The surface this binder covers is a patch of loops on an EfeO-type cupredoxin-like domain-containing protein from Nitrosomonadales. A phenylalanine, two prolines, a valine and an isoleucine give the patch a nonpolar character, and a histidine, a lysine and two acidic residues lie among them. The binder is a nanobody (VHH) of 117 residues, numbered sequentially rather than by an antibody scheme.

Target sequence: MKISLLLLTWAYLGLVTISMTVSAAPNEISREQQARKPITVTIDAFQFQPDEIMIKRGQSIIFINKDEVPHTVTPDKNRHFIPSGIIKGGEQHEVLFESVGVQDYSCDFHPSMRGRVIVK

Starting nanobody: DVQLVESGGGVVQPGGSLRLSCVASGYTSSIFMMGWYRQAPGKEREKVAHIIDSGATDYADSAKGRFTISRDESKNTVYLQMNSLRPEDTAAYYCRAITRRGAKEYWGQGTLVTVSS

Predicted structure:
Amino acid sequence: MKISLLLLTWAYLGLVTISMTVSAAPNEISREQQARKPITVTIDAFQFQPDEIMIKRGQSIIFINKDEVPHTVTPDKNRHFIPSGIIKGGEQHEVLFESVGVQDYSCDFHPSMRGRVIVK
Amino acid sequence: DVQLVESGGGVVQPGGSLRLSCVASGYTSSIFMMGWYRQAPGKEREKVAHIIDSGATDYADSAKGRFTISRDESKNTVYLQMNSLRPEDTAAYYCRAITRRGAKEYWGQGTLVTVSS
């Protein structure tokens, strides 16, 4: 499937871009690191934590799977965002949110696992 | 390497029934999920039903009340009982498996289901 290859390249590019162009002194690196702190949602005990979060359009969320089994972050409506695909146990995946509005999502394997991103 | 072999597809009249089978072999870790997906001409592949290692099942809205997924005691074979078939169910049906460790995804080659009068 071609979609999985695109997701892999996006993850690598995101990590690389965080480090670009910084020539600041050590103290400046600390402030830039705080300004770039990623927005995260943890998947633990078959729950998204937090299960509701507000972000700005164009921001990403890193979903961190702390369970041993795979999960997904799949939009309840197909046009809202690109699904994560399979996030292996112990791994993480970045999801980009570009559509304004309420973005409900769930895990494909565990439909009772639900979450919400409010994109403004 | 995991292999998935589907069977049970065919041609049936509207209102008829078919039972699909998928046998998994060649895996070294336990199977986390097995499921059925379908792709109709000109459409994207979509979930029909799955069963995970706990025994929990999930169905697409289009399948609820008409289709039943089950598995044998060995957990290497899953079935899809399809009742009250409609022309809209015409598609290639694919078996999917995901291993528990490593979360490796495997697909079968598909079995064709045609519902027409």

Every structure and every effect on binding described here is a computer prediction, at best a reasonable guess, and none has been measured.

In the starting model, the nanobody's Phe32, Met33, His50 and Ile98 gather around the target's Phe109, and Asp58 and Ala103 lie against neighboring parts of the patch. The binder's His50 and Lys47 form hydrogen bonds to the target backbone at Phe109 and Asp108, respectively. Each trial makes substitutions in the template, the best design so far, and is compared with it.

## Trial 1: position 98

Ile98→Glu makes predicted binding much weaker. In the template, this CDR3 isoleucine rests against the target's Ile86 and Phe109, whereas the variant cannot be placed reliably on the target. A carboxylate between two nonpolar side chains would lose water without gaining a partner, which probably explains the loss.

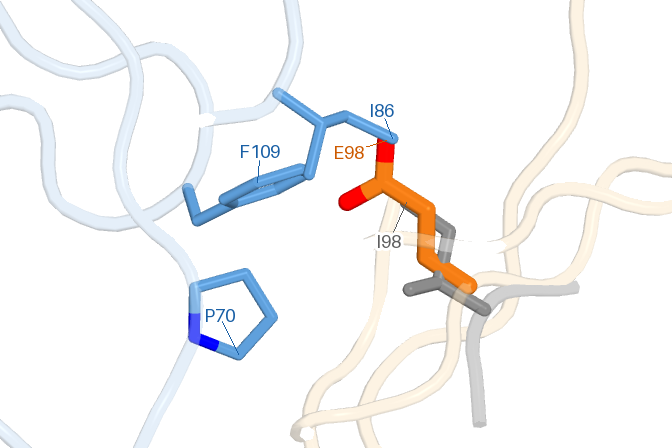
Ile98→Glu overlaid on the template's pose near target Pro70, Ile86 and Phe109, with the old side chain gray, the new one orange and target residues blue. Throughout, dashed lines are the polar contacts of just the one model drawn; a bond that most other predictions lack is treated as absent in the text.

## Trial 2: position 100

Arg100→His is inferior by the score. The CDR3 arginine only grazes the target's Glu68, Val69 and Pro70, yet with histidine the binding pose becomes uncertain. Histidine is shorter and mostly neutral, so it may lose an attraction to Glu68.

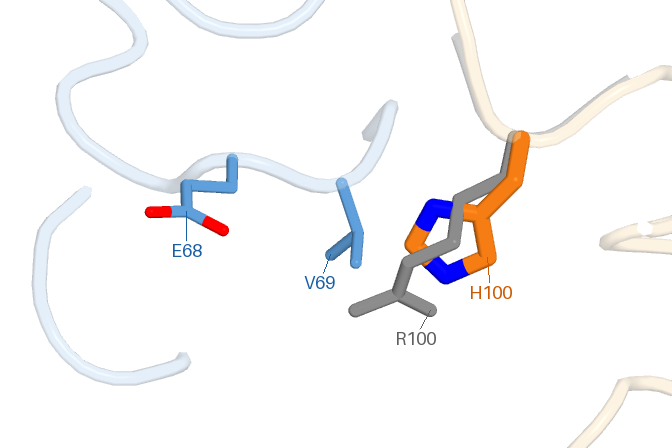
Arg100→His beside target Glu68 and Val69.

## Trial 3: position 103

With Ala103→Ser, predicted binding is about the same. Both residues fit against the target's Pro70 and Lys88, so this CDR3 site seems to accept a small hydroxyl without profiting from it. The template keeps alanine.

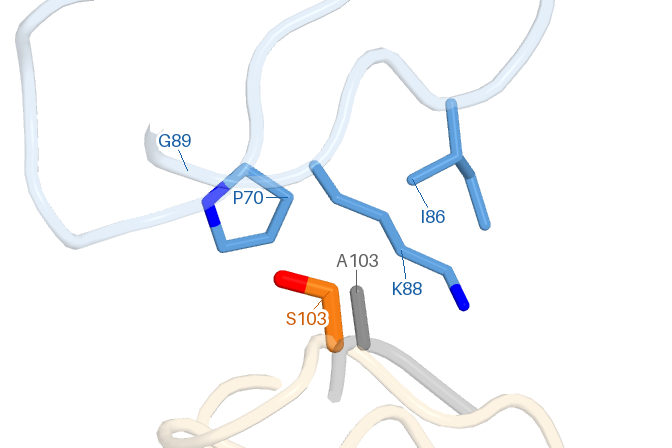
Ala103→Ser near target Pro70, Ile86 and Lys88.

## Trial 4: position 57

Thr57→Ile leaves the score essentially level. Neither side chain at this CDR2 position makes lasting contact with the target, so the added nonpolar surface has nothing to bury against. Threonine stays.

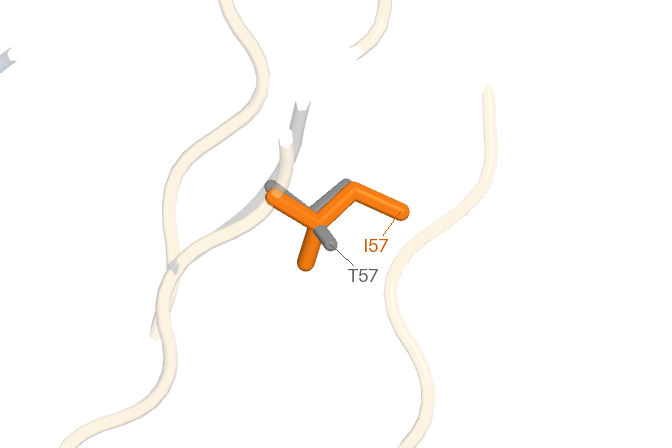
Thr57→Ile, with no target residue close enough to draw.

## Trial 5: positions 32 and 98

Phe32→Tyr + Ile98→Arg is far inferior by the score. The template's Phe32, in CDR1, nestles among the target's Val69, Pro70, Phe109 and His110, while Ile98 covers Ile86 and Phe109. The variant finds no dependable pose. Adding a hydroxyl and a charge to this largely nonpolar core is a likely cause, but the two effects cannot be separated.

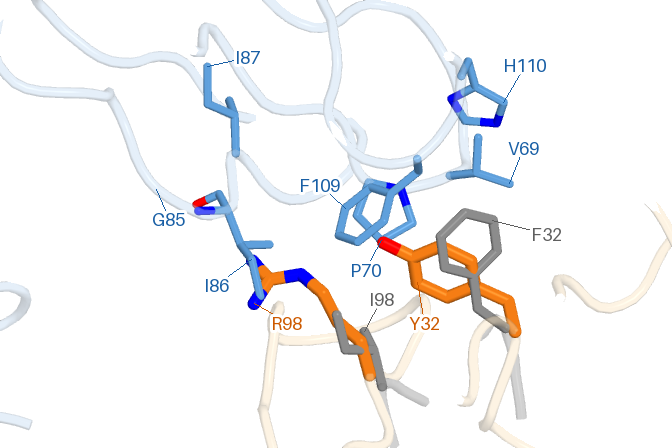
Phe32→Tyr + Ile98→Arg overlaid on the template's pose, near target Val69, Pro70, Ile86, Phe109 and His110.

## Trial 6: position 102

Predicted binding is stronger with Gly102→Gln. Old and new residues alike only brush the target's Lys88, so the contacts do not account for the gain. Glutamine's amide could accept a hydrogen bond from the lysine, and replacing glycine may also steady CDR3. This variant becomes the template.

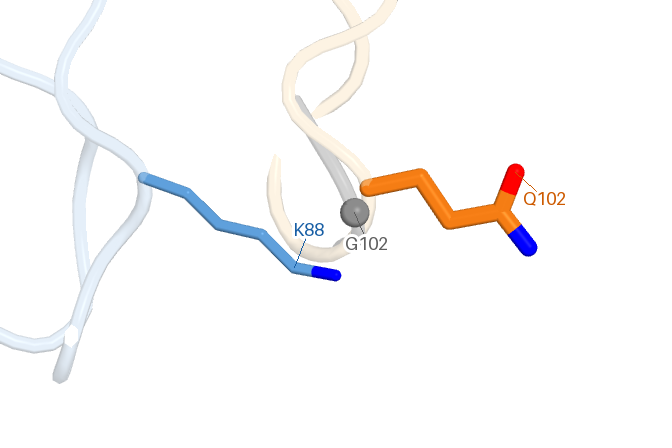
Gly102→Gln beside target Lys88.

## Trial 7: position 28

Thr28→Ile gives weaker predicted binding and is not kept. This CDR1 position has no consistent target contact before or after, leaving the decline unexplained by the interface.

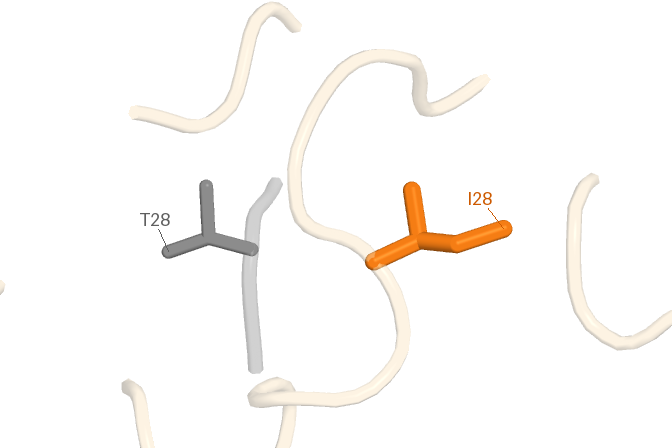
Thr28→Ile with the old binder overlaid on the new pose and no target residue close enough to draw.

## Trial 8: positions 52 and 96

By the score, Ile52→Val + Arg96→Asn is greatly inferior. In the template, Ile52 of CDR2 lightly touches the target's Phe109 and His110, and Arg96 of CDR3 skims Ile86 and Phe109. The variant's placement is unreliable. Shortening both side chains may open gaps around Phe109 or unsettle the binder's loops, and either substitution could be responsible.

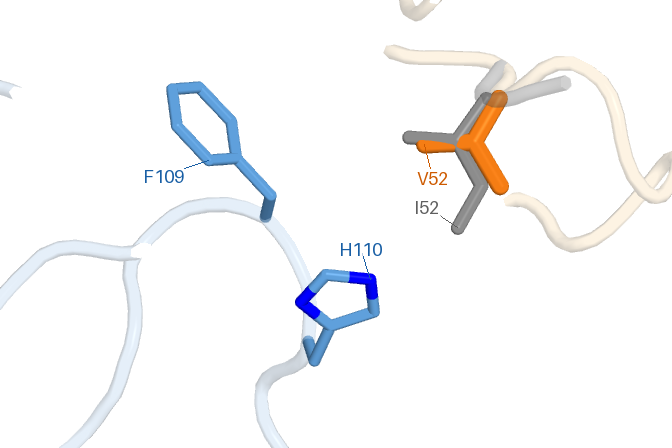
Ile52→Val, with the variant overlaid on the template's pose, near target Phe109 and His110.

## Trial 9: position 52

Ile52→Leu is superior by the score. Where isoleucine makes only glancing contact with the target's Phe109 and His110, leucine settles against Phe109. The two residues are the same size, but leucine branches one carbon farther from the backbone, which plausibly brings its methyl groups to the ring. Leu52 joins Gln102 in the template.

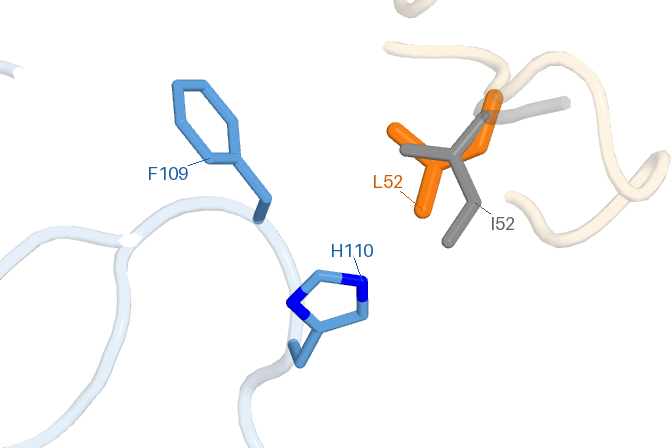
Ile52→Leu near target Phe109 and His110.

## Trial 10: positions 100 and 102

Arg100→Leu + Gln102→Gly weakens predicted binding sharply. In the current template's model, Gln102 forms a hydrogen bond with the target's Lys88, and Arg100 sits at the fringe of Glu68, Val69 and Pro70. The variant removes both polar side chains and has no trustworthy pose. Earlier trials favor glutamine over glycine and arginine over histidine at these sites, so both losses may contribute.

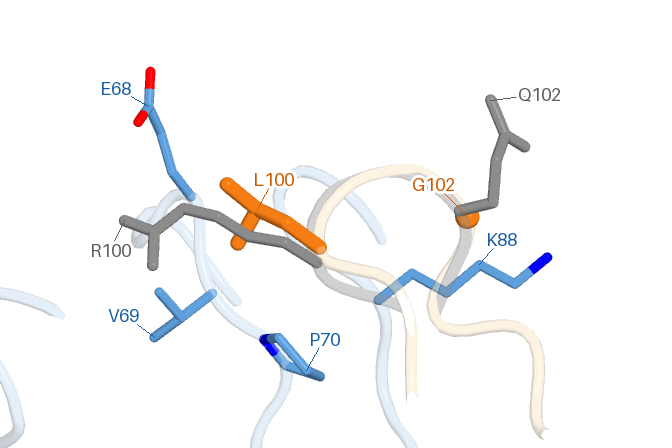
Arg100→Leu + Gln102→Gly near target Glu68, Val69, Pro70 and Lys88.

## Trial 11: position 54

With Ser54→Asp, predicted binding is far weaker. Neither residue keeps a contact with the target, so direct interactions offer no explanation. An altered CDR2 shape or longer-range repulsion from the target's acidic residues is possible but unproven.

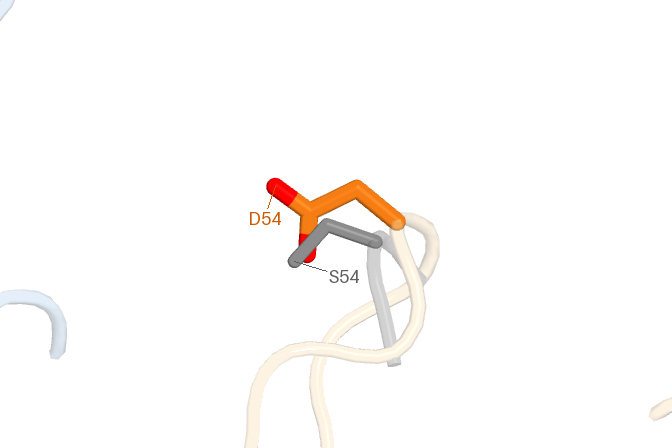
Ser54→Asp, with no target residue near enough to be shown.

## Trial 12: position 32

Phe32→Val is inferior by a wide margin in the score. The template's ring spans the target's Val69, Pro70 and Phe109, and with valine the pose is no longer well defined. Valine is also nonpolar, so the lesson appears to concern size and shape: a short, branched side chain cannot bridge these loops.

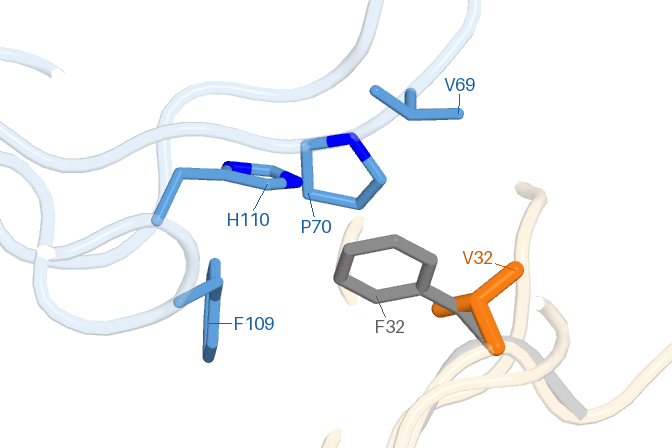
Phe32→Val overlaid on the template's pose, among target Val69, Pro70, Phe109 and His110.

## Trial 13: position 56

Ala56→Glu makes no appreciable difference to predicted binding. The CDR2 alanine stays clear of the target, and the longer glutamate just reaches its His110. So marginal a contact apparently adds little, and alanine remains.

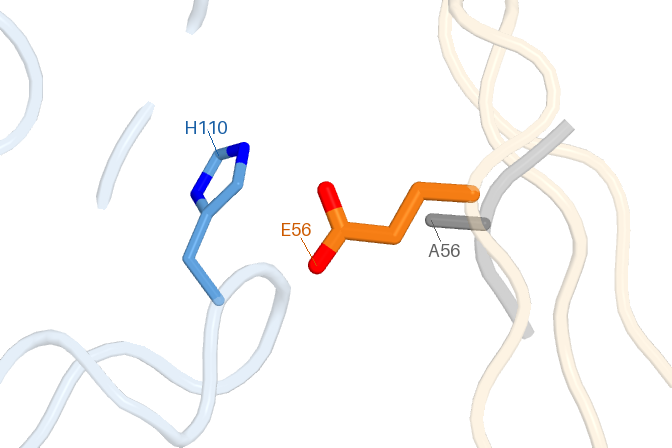
Ala56→Glu beside target His110.

## Trial 14: position 100

Arg100→Phe yields much weaker predicted binding. The ring lies against the target's Val69, a firmer contact than arginine's light touch on Glu68, Val69 and Pro70. More packing is therefore not always an advantage. Histidine, leucine (in a pair) and phenylalanine all fare worse here, which suggests that a long, positive side chain near Glu68 matters more.

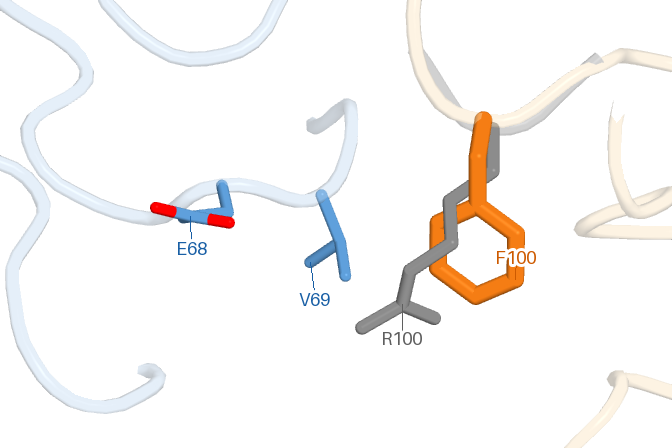
Arg100→Phe beside target Glu68 and Val69.

## Trial 15: positions 58 and 98

Asp58→Val + Ile98→Val strengthens predicted binding. Both positions keep their target partners: Pro111 for residue 58 in CDR2, and Ile86 and Phe109 for residue 98. The binder's framework Lys47 also regains the hydrogen bond to the backbone of target Asp108 seen in the starting model, and adds a salt bridge to that residue's side chain.

Valine may suit the proline ring better than aspartate does, and removing the binder's negative charge may free Lys47 to pair with Asp108. Val98 remains nonpolar, unlike the glutamate and arginine tried there. Neither substitution is tested alone, so the credit belongs to the pair, and both enter the template.

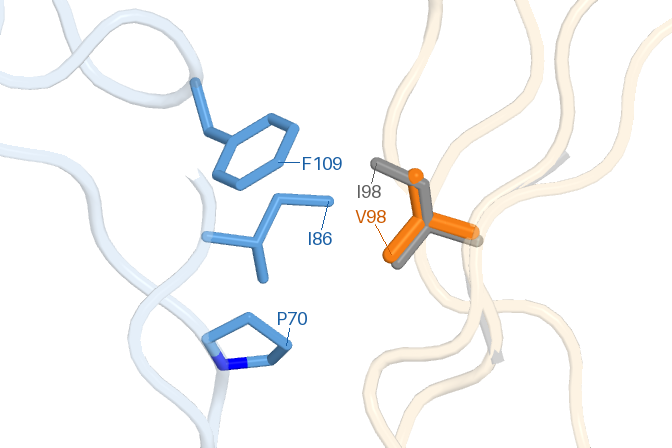
Ile98→Val near target Pro70, Ile86 and Phe109.

## Trial 16: position 30

Ser30→Asp is on a par with the template by the score. This CDR1 position makes no persistent target contact with either side chain. Elsewhere, the binder's Arg100 moves against the target's Val69, with no evident benefit. Serine is retained.

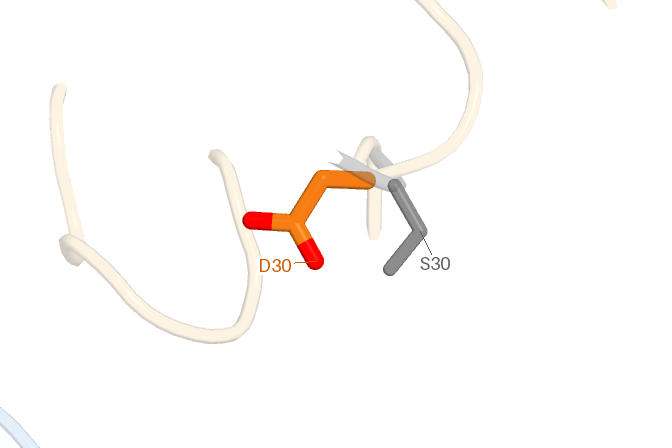
Ser30→Asp, with no target residue within drawing range.

## What this target wants from a binder

The best design is the template from trial 15, carrying Ile52→Leu + Asp58→Val + Ile98→Val + Gly102→Gln. Its predicted binding is much stronger than that of the starting nanobody, although confidence in the modelled interface is only moderate.

Final nanobody: DVQLVESGGGVVQPGGSLRLSCVASGYTSSIFMMGWYRQAPGKEREKVAHILDSGATVYADSAKGRFTISRDESKNTVYLQMNSLRPEDTAAYYCRAVTRRQAKEYWGQGTLVTVSS

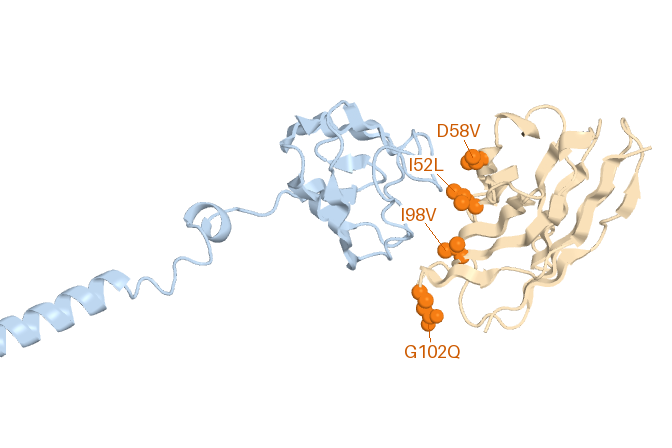
The whole final complex, with the target pale blue, the binder pale orange and the side chains that differ from the start as orange spheres.

The predictions favor a close-fitting, mostly nonpolar collar around the target's Phe109, formed by the binder's Phe32, Met33, His50, Leu52 and Val98. Position 32 does best with phenylalanine, which also reaches the target's Val69, Pro70 and His110. Position 52 prefers leucine to isoleucine, and position 98 suits a branched aliphatic residue against target Ile86. Beside this core, the binder's Val58 covers Pro111, and a small residue at 103, alanine or serine, fits against Pro70 and Lys88.

Around that core, the models favor matched polar partners. The binder's Arg100 forms a salt bridge with target Glu68 in the final complex, Lys47 pairs with Asp108, and His50 hydrogen-bonds to the backbone of Phe109. Met33, Lys47 and His50 are never varied, so their value is inferred from contacts alone. Glutamine is preferred to glycine at 102, though its hydrogen bond to target Lys88 does not appear in every model.

The predictions argue against a charge at binder position 98, a small side chain at 32, replacing Arg100 with a neutral residue, and shortening 52 and 96 together. They also disfavor isoleucine at 28 and, strongly, aspartate at 54, a reminder that a position with no steady target contact is not necessarily free to change.